The target is a PAS domain S-box protein from a Deltaproteobacteria bacterium.

Target sequence: MSSLDALRRENTELRCRLAELERALEDAAAVEQARQRVVSVVEASSQAILSTAIDGTILSWNRAAEQLYGLTSGDAVGRSHLELVPFDRLAEHREAVVRALAGEAVVLATRRRRGNGTAVTVMVMYARLADPNGKPIGISTIAHAQIGS

Starting antibody Fv, numbered sequentially along each chain: VH: QVQLVQSGAEVKKPGSSVKVSCKASGGTISNSPISWVRQAPGQGLEWMGWIEPNEDYTNYAQKFQGRVIITADESSNTAYMELNSLKSEDTAVYYCAKTGDYNTGGGLISYGLELAIWGQGTMVTVSS VL: DIVLTQTPLSLPVSLGDQASISCRSSQSFIYDKELNSVHWYLQKPGQSPKLLIYKTSKRFSGVPDRFSGSGSGTDFTLKISRVEAEDLGVYFCSQPNKDMHITFGAGTKLELK

Co-folded model of the target and the binder:
Amino acid sequence: MSSLDALRRENTELRCRLAELERALEDAAAVEQARQRVVSVVEASSQAILSTAIDGTILSWNRAAEQLYGLTSGDAVGRSHLELVPFDRLAEHREAVVRALAGEAVVLATRRRRGNGTAVTVMVMYARLADPNGKPIGISTIAHAQIGS
Amino acid sequence: QVQLVQSGAEVKKPGSSVKVSCKASGGTISNSPISWVRQAPGQGLEWMGWIEPNEDYTNYAQKFQGRVIITADESSNTAYMELNSLKSEDTAVYYCAKTGDYNTGGGLISYGLELAIWGQGTMVTVSS
Amino acid sequence: DIVLTQTPLSLPVSLGDQASISCRSSQSFIYDKELNSVHWYLQKPGQSPKLLIYKTSKRFSGVPDRFSGSGSGTDFTLKISRVEAEDLGVYFCSQPNKDMHITFGAGTKLELK
């Protein structure tokens, strides 16, 4: 095989790799744009939206949750969901979590604790978060202040 | 920074009652739960109960239910533990201890109930 | 109520040794992280207990970095990388239950050989 023939084969192979890499970059950009749109939809909601791990660790916290509960996302993420729950509401919250993880959408009219210690009356819905195989990975809640609260 | 100072040692007869005080300084008693924990001579730690004054919520160990009363007076910044119907087995050092809130400063409570600040202890001796 | 089992109950050491203390919980409730973590205290003779490690692995203010905590689920460990004379005393673990009752382990006495 001549050295010219070897260089031509290498050039062709490099051009194929370049096209493959360019397509991969375009696909990655499209995935990222779709992901950012979902984040924007959650942030635009007037409902307070948070998510937790199975163990109740807060993993996400939208702008409306910052307003309703009086904590920034930076202060809330990593805390226990229980820190928002008054002691006299602890049992109902735990029951709602168990029911939600079993697949039930649970709605409560109840009280929550804000970051400054004051109470707020809310309507809150619990729902299960699951991976693509249906295995539970956590809980989400969607909440708003009740009129007159 | 917050310090808890307890009332002095007491000697009591069986069947009587004792009331131990726990005064906070450098901070308020009302921003997190106050627990009472006792330790009999040569023994381990035994939790008796706690109070959270802001929610006016008390929680007692089953062993002490009906015999212990835990209260707080925010105006004097003092918590109290009263143990009734004393027996010789109640001879112990009684501690007050405050749950940590070193991250929040204001309104959120650690449901882990770690006891960050302890009083110096109050010896209660029950003997005939 | 729950049971916290500490091992060993007595741990003789020489200064400079590494020490390891175990705490095992009878509680298994994965839905509340507070019920899957423990706190550690040191009580020196004639003194009140002092918080060392909270929420399994977080050092309390002023606690030297030779103390570390680890564990998950029901099994937890406190380690001291190089024992100093001021570390001698009794170590307790604690954990709340679902009713927010606190349980302590029986204690581990760290003492010189």

All structures were computed rather than measured, as was each verdict on whether a change strengthened, weakened or preserved binding.

## Variant 1: heavy-chain position 107

Heavy-chain G107→R, in CDR-H3, was predicted to leave binding about the same. The glycine had only grazed target R113 and the G115–G117 stretch. Arginine packed against target N116 and formed a backbone-to-backbone hydrogen bond with G115. There was evidently room for a long side chain, but the added contacts brought no clear benefit, and the starting sequence remained the working design.

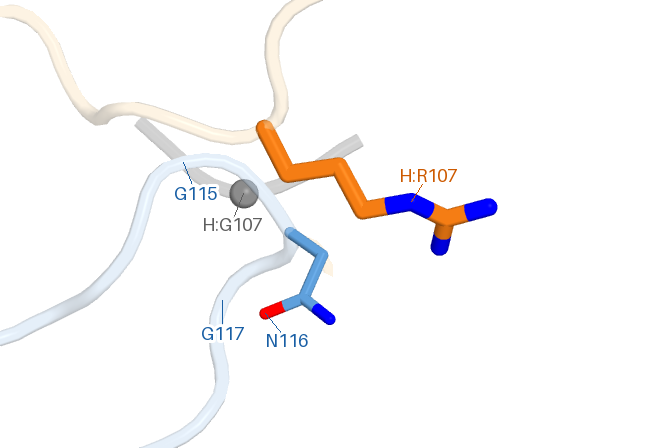
Heavy-chain G107→R beside target G115, N116 and G117, with the old side chain gray, the new one orange and target residues blue, as in all close-ups. In every panel, a dashed line is a polar contact in that particular model; the description keeps to bonds found in a majority of the models.

## Variant 2: heavy-chain 111 and light-chain 30

With heavy-chain Y111→I and light-chain I30→T, expected affinity hardly changed. In CDR-H3, the tyrosine had packed against target L82, F87 and L90 and hydrogen-bonded to R113 and the V85 backbone. Isoleucine retained only the L82 and F87 contacts. In CDR-L1, threonine gave up the contact with target I54.

The tolerated losses suggested that the tyrosine's hydrogen bonds were dispensable while a nonpolar side chain still covered this patch. Neither mutation was kept.

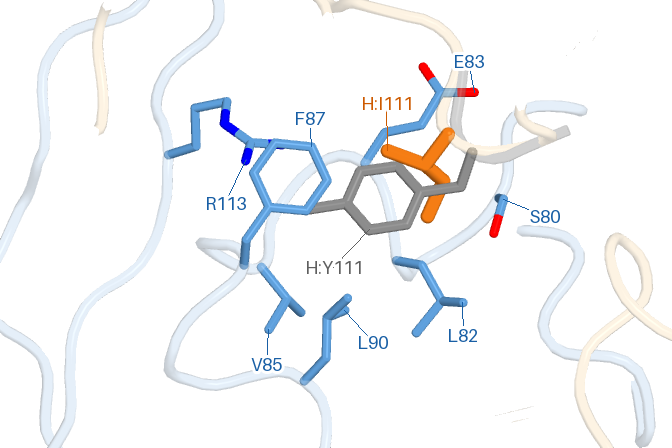
Heavy-chain Y111→I among target L82, V85, F87, L90 and R113.

## Variant 3: heavy-chain position 109

Heavy-chain I109→R was predicted to diminish binding. This CDR-H3 isoleucine had rested against target F87 and R113. Arginine still touched R113, but lost F87 and brought two positive charges together. Repulsion and lost nonpolar packing probably outweighed the gains elsewhere, which included a hydrogen bond from the heavy-chain G105 backbone to target R79. Isoleucine stayed.

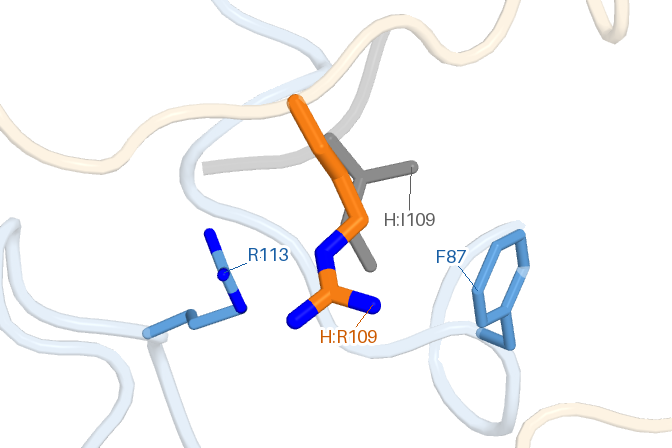
Heavy-chain I109→R next to target F87 and R113.

## Variant 4: heavy-chain 108 and 109

A variant carrying heavy-chain L108→W and I109→Y was about as likely to bind as the working design, by the model. Leucine had packed against target L71, R79 and G115; tryptophan preserved these contacts and also reached E83 and L84. Tyrosine met target F87 and R113, just as isoleucine had.

Both CDR-H3 positions thus accommodated large aromatic rings, although touching more of the target did not amount to an advantage. The pair was set aside.

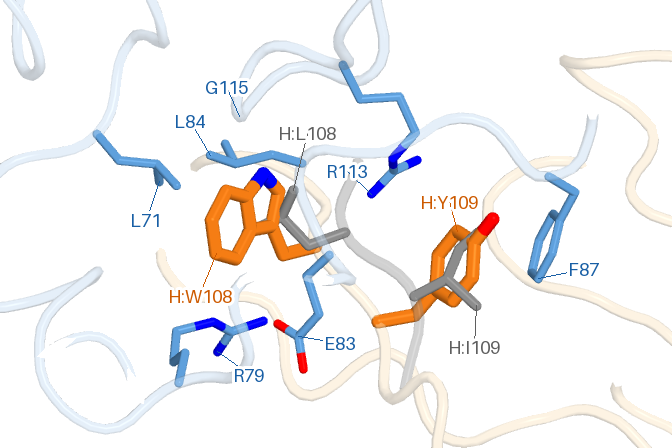
Heavy-chain L108→W and I109→Y with target L71, R79, E83, L84, F87, R113 and G115.

## Variant 5: heavy-chain 55 and 108

Combining heavy-chain E55→Q with L108→D was expected to reduce affinity. In CDR-H2, the glutamate had packed against target P86 and F87, hydrogen-bonded to the F87 backbone and formed a salt bridge with R113. Neutral glutamine could not form that bridge. The antibody shifted, and glutamine instead touched target P86 and A119 and hydrogen-bonded to R111 and the G117 backbone. Aspartate at heavy-chain 108 made no lasting contact.

Heavy-chain E52 took over the bonds to target F87 and R113, so the loss of leucine's packing may have mattered, but the two effects could not be separated. Both mutations were discarded.

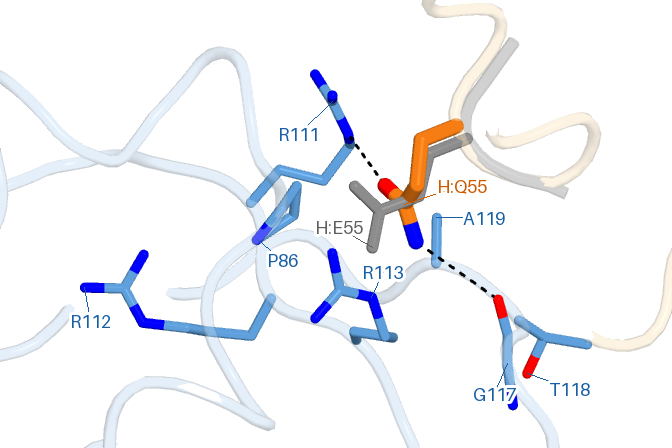
Heavy-chain E55→Q near target P86, R111, R113, G117 and A119, with the old binder superimposed on the new pose.

## Variant 6: heavy-chain 107 and light-chain 98

Heavy-chain G107→A together with light-chain K98→R was predicted to preserve binding. Alanine formed the same backbone hydrogen bond to target G115 that arginine had made. In CDR-L3, arginine maintained lysine's backbone hydrogen bond to target R94. Since both bonds used the antibody's main chain, they plausibly depended little on these side chains. The working design was unchanged.

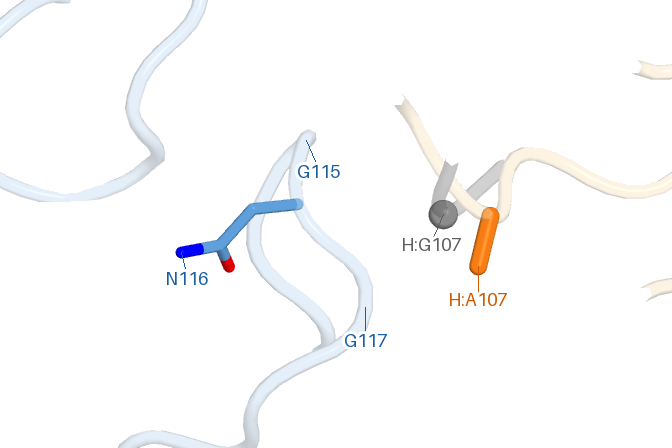
Heavy-chain G107→A alongside target G115, N116 and G117.

## Variant 7: heavy-chain 57 and 108

The modelled interface deteriorated sharply with heavy-chain Y57→D and L108→Y. The CDR-H2 tyrosine had packed against target F87, whereas aspartate only skimmed F87 and D88. Heavy-chain E55 also lost its packing on target F87. The new tyrosine at 108 kept target L71 and G115, exchanging R79 for E83 and R114.

Because an aromatic ring at 108 had been tolerated earlier, Y57→D was the likelier culprit: a small, charged group is a poor partner for a phenyl ring. Neither mutation was tested alone or carried forward.

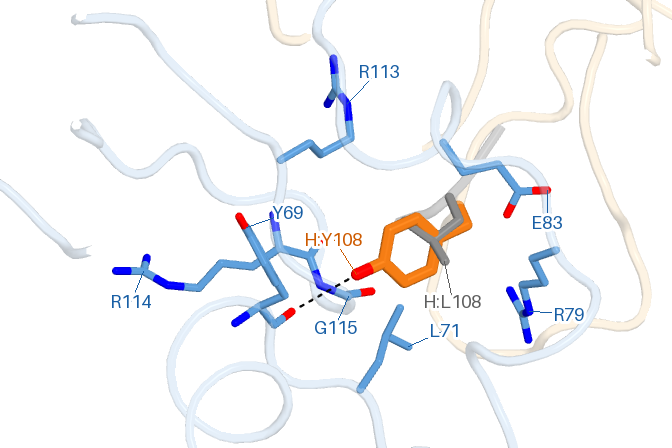
Heavy-chain L108→Y among target L71, R79, E83, R114 and G115.

## Variant 8: heavy-chain position 103

Expected affinity held steady after heavy-chain N103→H. Asparagine in CDR-H3 had lain just within reach of target R79, and histidine formed a hydrogen bond with it. Such a bond at the edge of an interface may simply replace one to water, giving little net return. Asparagine was retained.

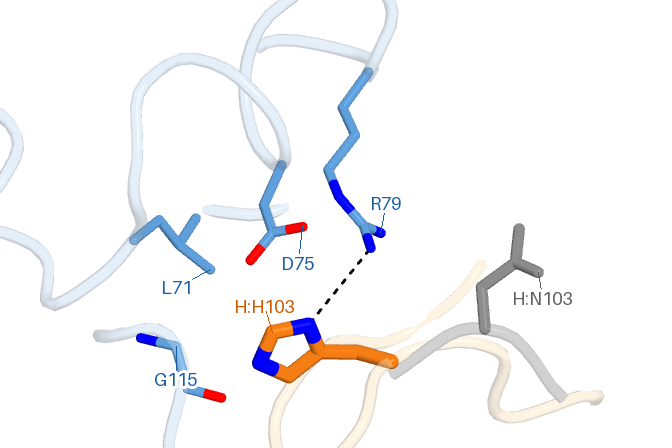
Heavy-chain N103→H near target L71, D75, R79 and G115.

## Variant 9: heavy-chain 57 and 107

With heavy-chain Y57→G and G107→D, the antibody was predicted to bind much more weakly. Neither new residue held a contact with the target. The tyrosine's packing against target F87 disappeared, as did the contacts of heavy-chain E55 with target P86 and F87.

Two different replacements of heavy-chain Y57 had now accompanied large setbacks, suggesting that its ring both covered target F87 and helped position CDR-H2. Aspartate at 107 could also have contributed, and the pair was rejected.

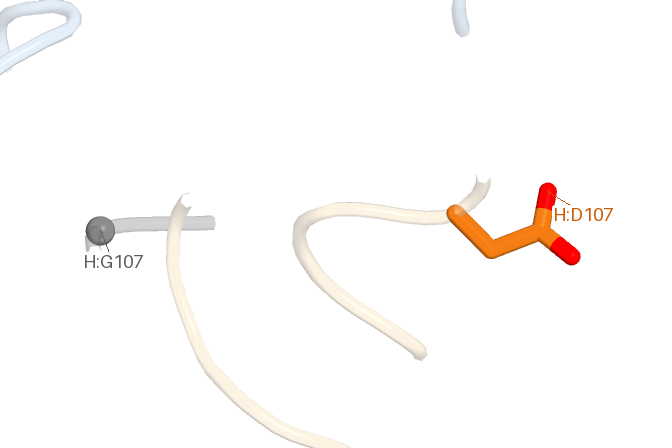
Heavy-chain G107→D, with the old binder superimposed on the new pose and no target residue near enough to show.

## Variant 10: heavy-chain 33 and 52

Heavy-chain P33→W plus E52→F made the antibody less likely to bind, by the model. The CDR-H1 proline had brushed target F87, and the CDR-H2 glutamate had packed against it. Neither aromatic replacement made a persistent target contact. Heavy-chain I109 also lost target F87, although the light chain gained contacts with target L82 and R94.

Two bulky rings may have been too much for the space around target F87. Neither was adopted.

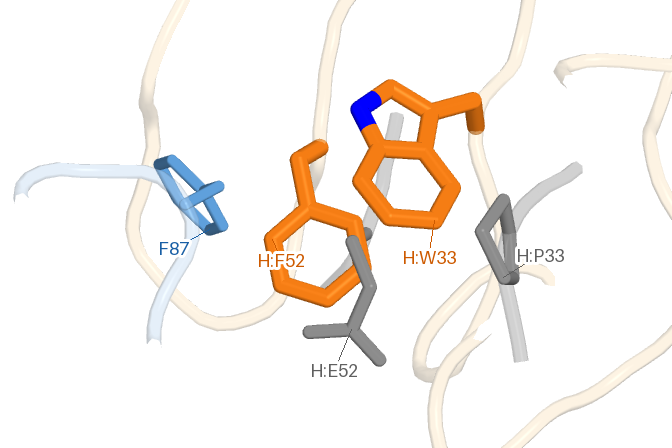
Heavy-chain P33→W and E52→F around target F87.

## Variant 11: heavy-chain position 33

Heavy-chain P33→V was predicted to boost binding. Valine packed against target F87, which proline had only brushed. Light-chain M100 also reached that ring, while target R113 gained a salt bridge from heavy-chain E52 and packing from heavy-chain L108. Heavy-chain E55 lost its contacts with target P86 and F87.

A compact, branched side chain apparently fitted where tryptophan had not, though the surrounding rearrangement may have supplied part of the benefit. This variant became the working design.

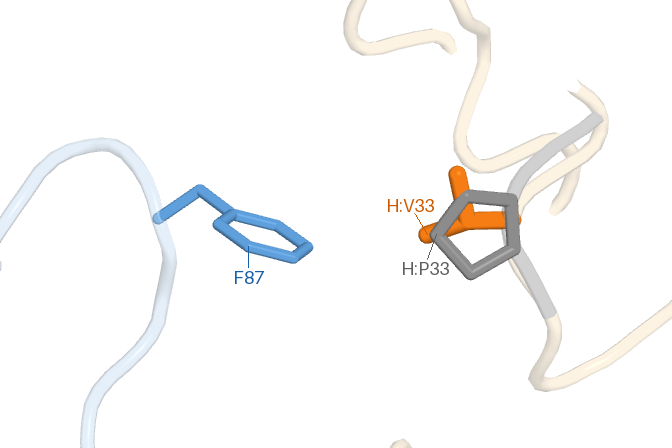
Heavy-chain P33→V beside target F87.

## Variant 12: heavy-chain position 55

On the new working design, heavy-chain E55→G was expected to reduce affinity. The glutamate no longer held a stable target contact, and glycine made none either. The only loss was a hydrogen bond between light-chain E34 and target S80, so local contacts did not explain the result. Removing a negative charge near target R113, or loosening CDR-H2, might have mattered. Glutamate stayed.

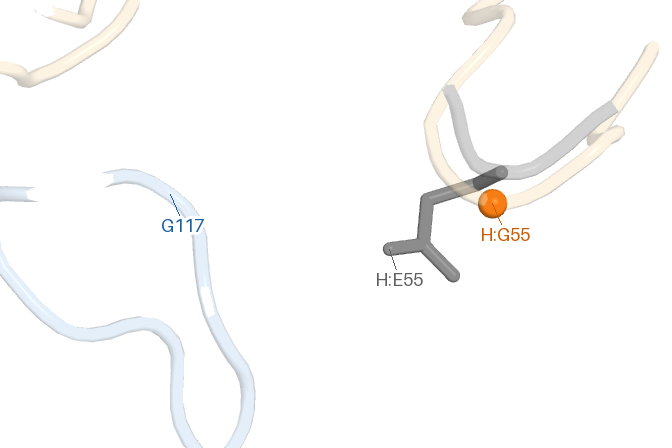
Heavy-chain E55→G near target G117.

## Variant 13: heavy-chain position 110

The modelled interface deteriorated with heavy-chain S110→T. Both serine and threonine made only glancing contact with target E83. Nearby, however, heavy-chain L108 left target R113 and G115 and picked up E83. Threonine's extra methyl group may have nudged CDR-H3 into a less favorable arrangement, despite a new contact between light-chain F29 and target R94. The mutation was dropped.

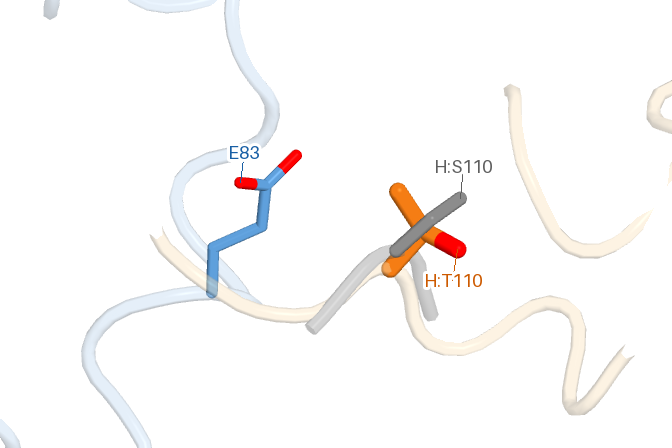
Heavy-chain S110→T next to target E83.

## Variant 14: heavy-chain 104 and 113

Heavy-chain T104→A with L113→Y was predicted to diminish binding greatly. Both CDR-H3 positions were marginal to the interface. Threonine had grazed target D75 and R79, while alanine grazed N116; leucine and tyrosine each brushed target F87, with tyrosine also approaching L90.

Elsewhere, target R113 lost its contacts with heavy-chain E52 and L108. Heavy-chain E55 took up the salt bridge but came close to the similarly charged target D88. The light-chain E34 bond to target S80 also disappeared. These changes suggested that one or both original residues supported the loop's shape, and both remained in the working design.

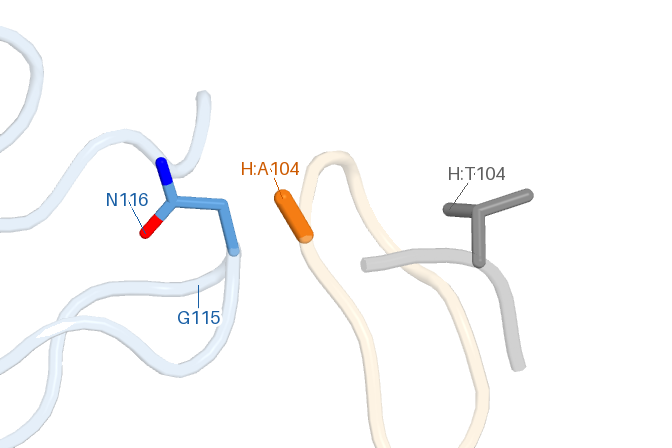
Heavy-chain T104→A near target G115 and N116, with the old binder superimposed on the new pose.

## Variant 15: heavy-chain 52 and 111

Heavy-chain E52→L and Y111→M together were expected to enhance affinity. Leucine kept glutamate's packing against target F87 but surrendered the R113 salt bridge. Heavy-chain E55 recovered that bridge, along with its target P86 contact and hydrogen bond to the F87 backbone. Methionine lost tyrosine's hydrogen bonds to target V85 and R113, but extended its packing from L82 and F87 to include E83 and L90. An unfavorable approach between light-chain E34 and target E83 also vanished.

Flexible nonpolar side chains plausibly suited this hydrophobic patch while a single glutamate served target R113. Neither mutation could be credited alone, and both were carried forward.

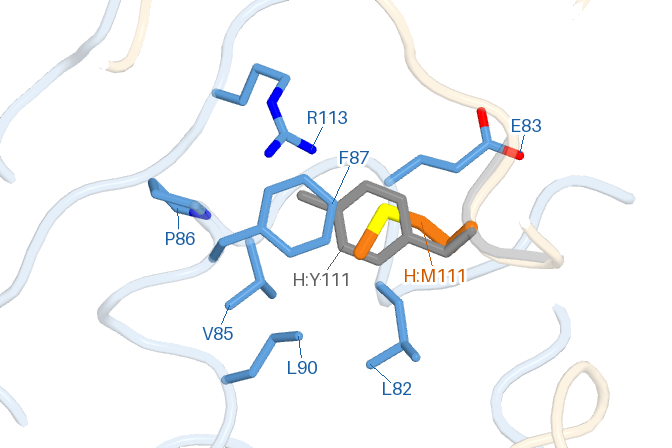
Heavy-chain Y111→M among target L82, E83, V85, F87, L90 and R113.

## What the predictions favor

The best design overall carried heavy-chain P33→V, E52→L and Y111→M. It was predicted to bind more tightly than the starting antibody, with a confidently modelled interface.

Its sequence: VH: QVQLVQSGAEVKKPGSSVKVSCKASGGTISNSVISWVRQAPGQGLEWMGWILPNEDYTNYAQKFQGRVIITADESSNTAYMELNSLKSEDTAVYYCAKTGDYNTGGGLISMGLELAIWGQGTMVTVSS VL: DIVLTQTPLSLPVSLGDQASISCRSSQSFIYDKELNSVHWYLQKPGQSPKLLIYKTSKRFSGVPDRFSGSGSGTDFTLKISRVEAEDLGVYFCSQPNKDMHITFGAGTKLELK

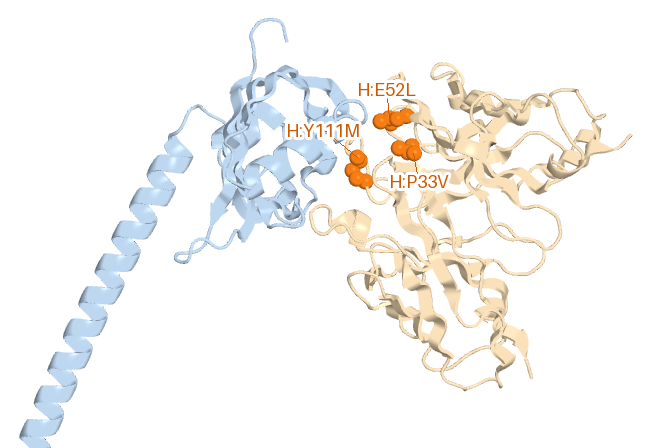
The whole final complex, with the target pale blue, the binder pale orange and side chains that differ from the start shown as orange spheres.

Above all, the predictions favored a nonpolar enclosure around target F87: compact valine at heavy-chain 33, leucine at 52, aromatic W50 and Y57, flexible methionine at 111, and light-chain M100. Target R113 was best served by glutamate at heavy-chain 55 and an uncharged packing residue at 109, while a hydrophobic residue at 108 covered target L71, R79 and G115.

On the light chain, Y31 packed against target I54, V98 and L101, D32 formed a salt bridge with R94, and K33 and E34 hydrogen-bonded to D55, G78 and S80. These four positions were never varied, so their preferences remained untested.

The predictions argued against a positive charge at heavy-chain 109, glycine at 55 and threonine at 110. Paired mutations also cautioned against removing the ring at heavy-chain 57, placing aspartate at 108, crowding 33 and 52 with aromatics, or changing 104 and 113 together. Extra peripheral contacts counted for little; the modelled gains came with a closer fit around target F87 and a salt bridge to R113.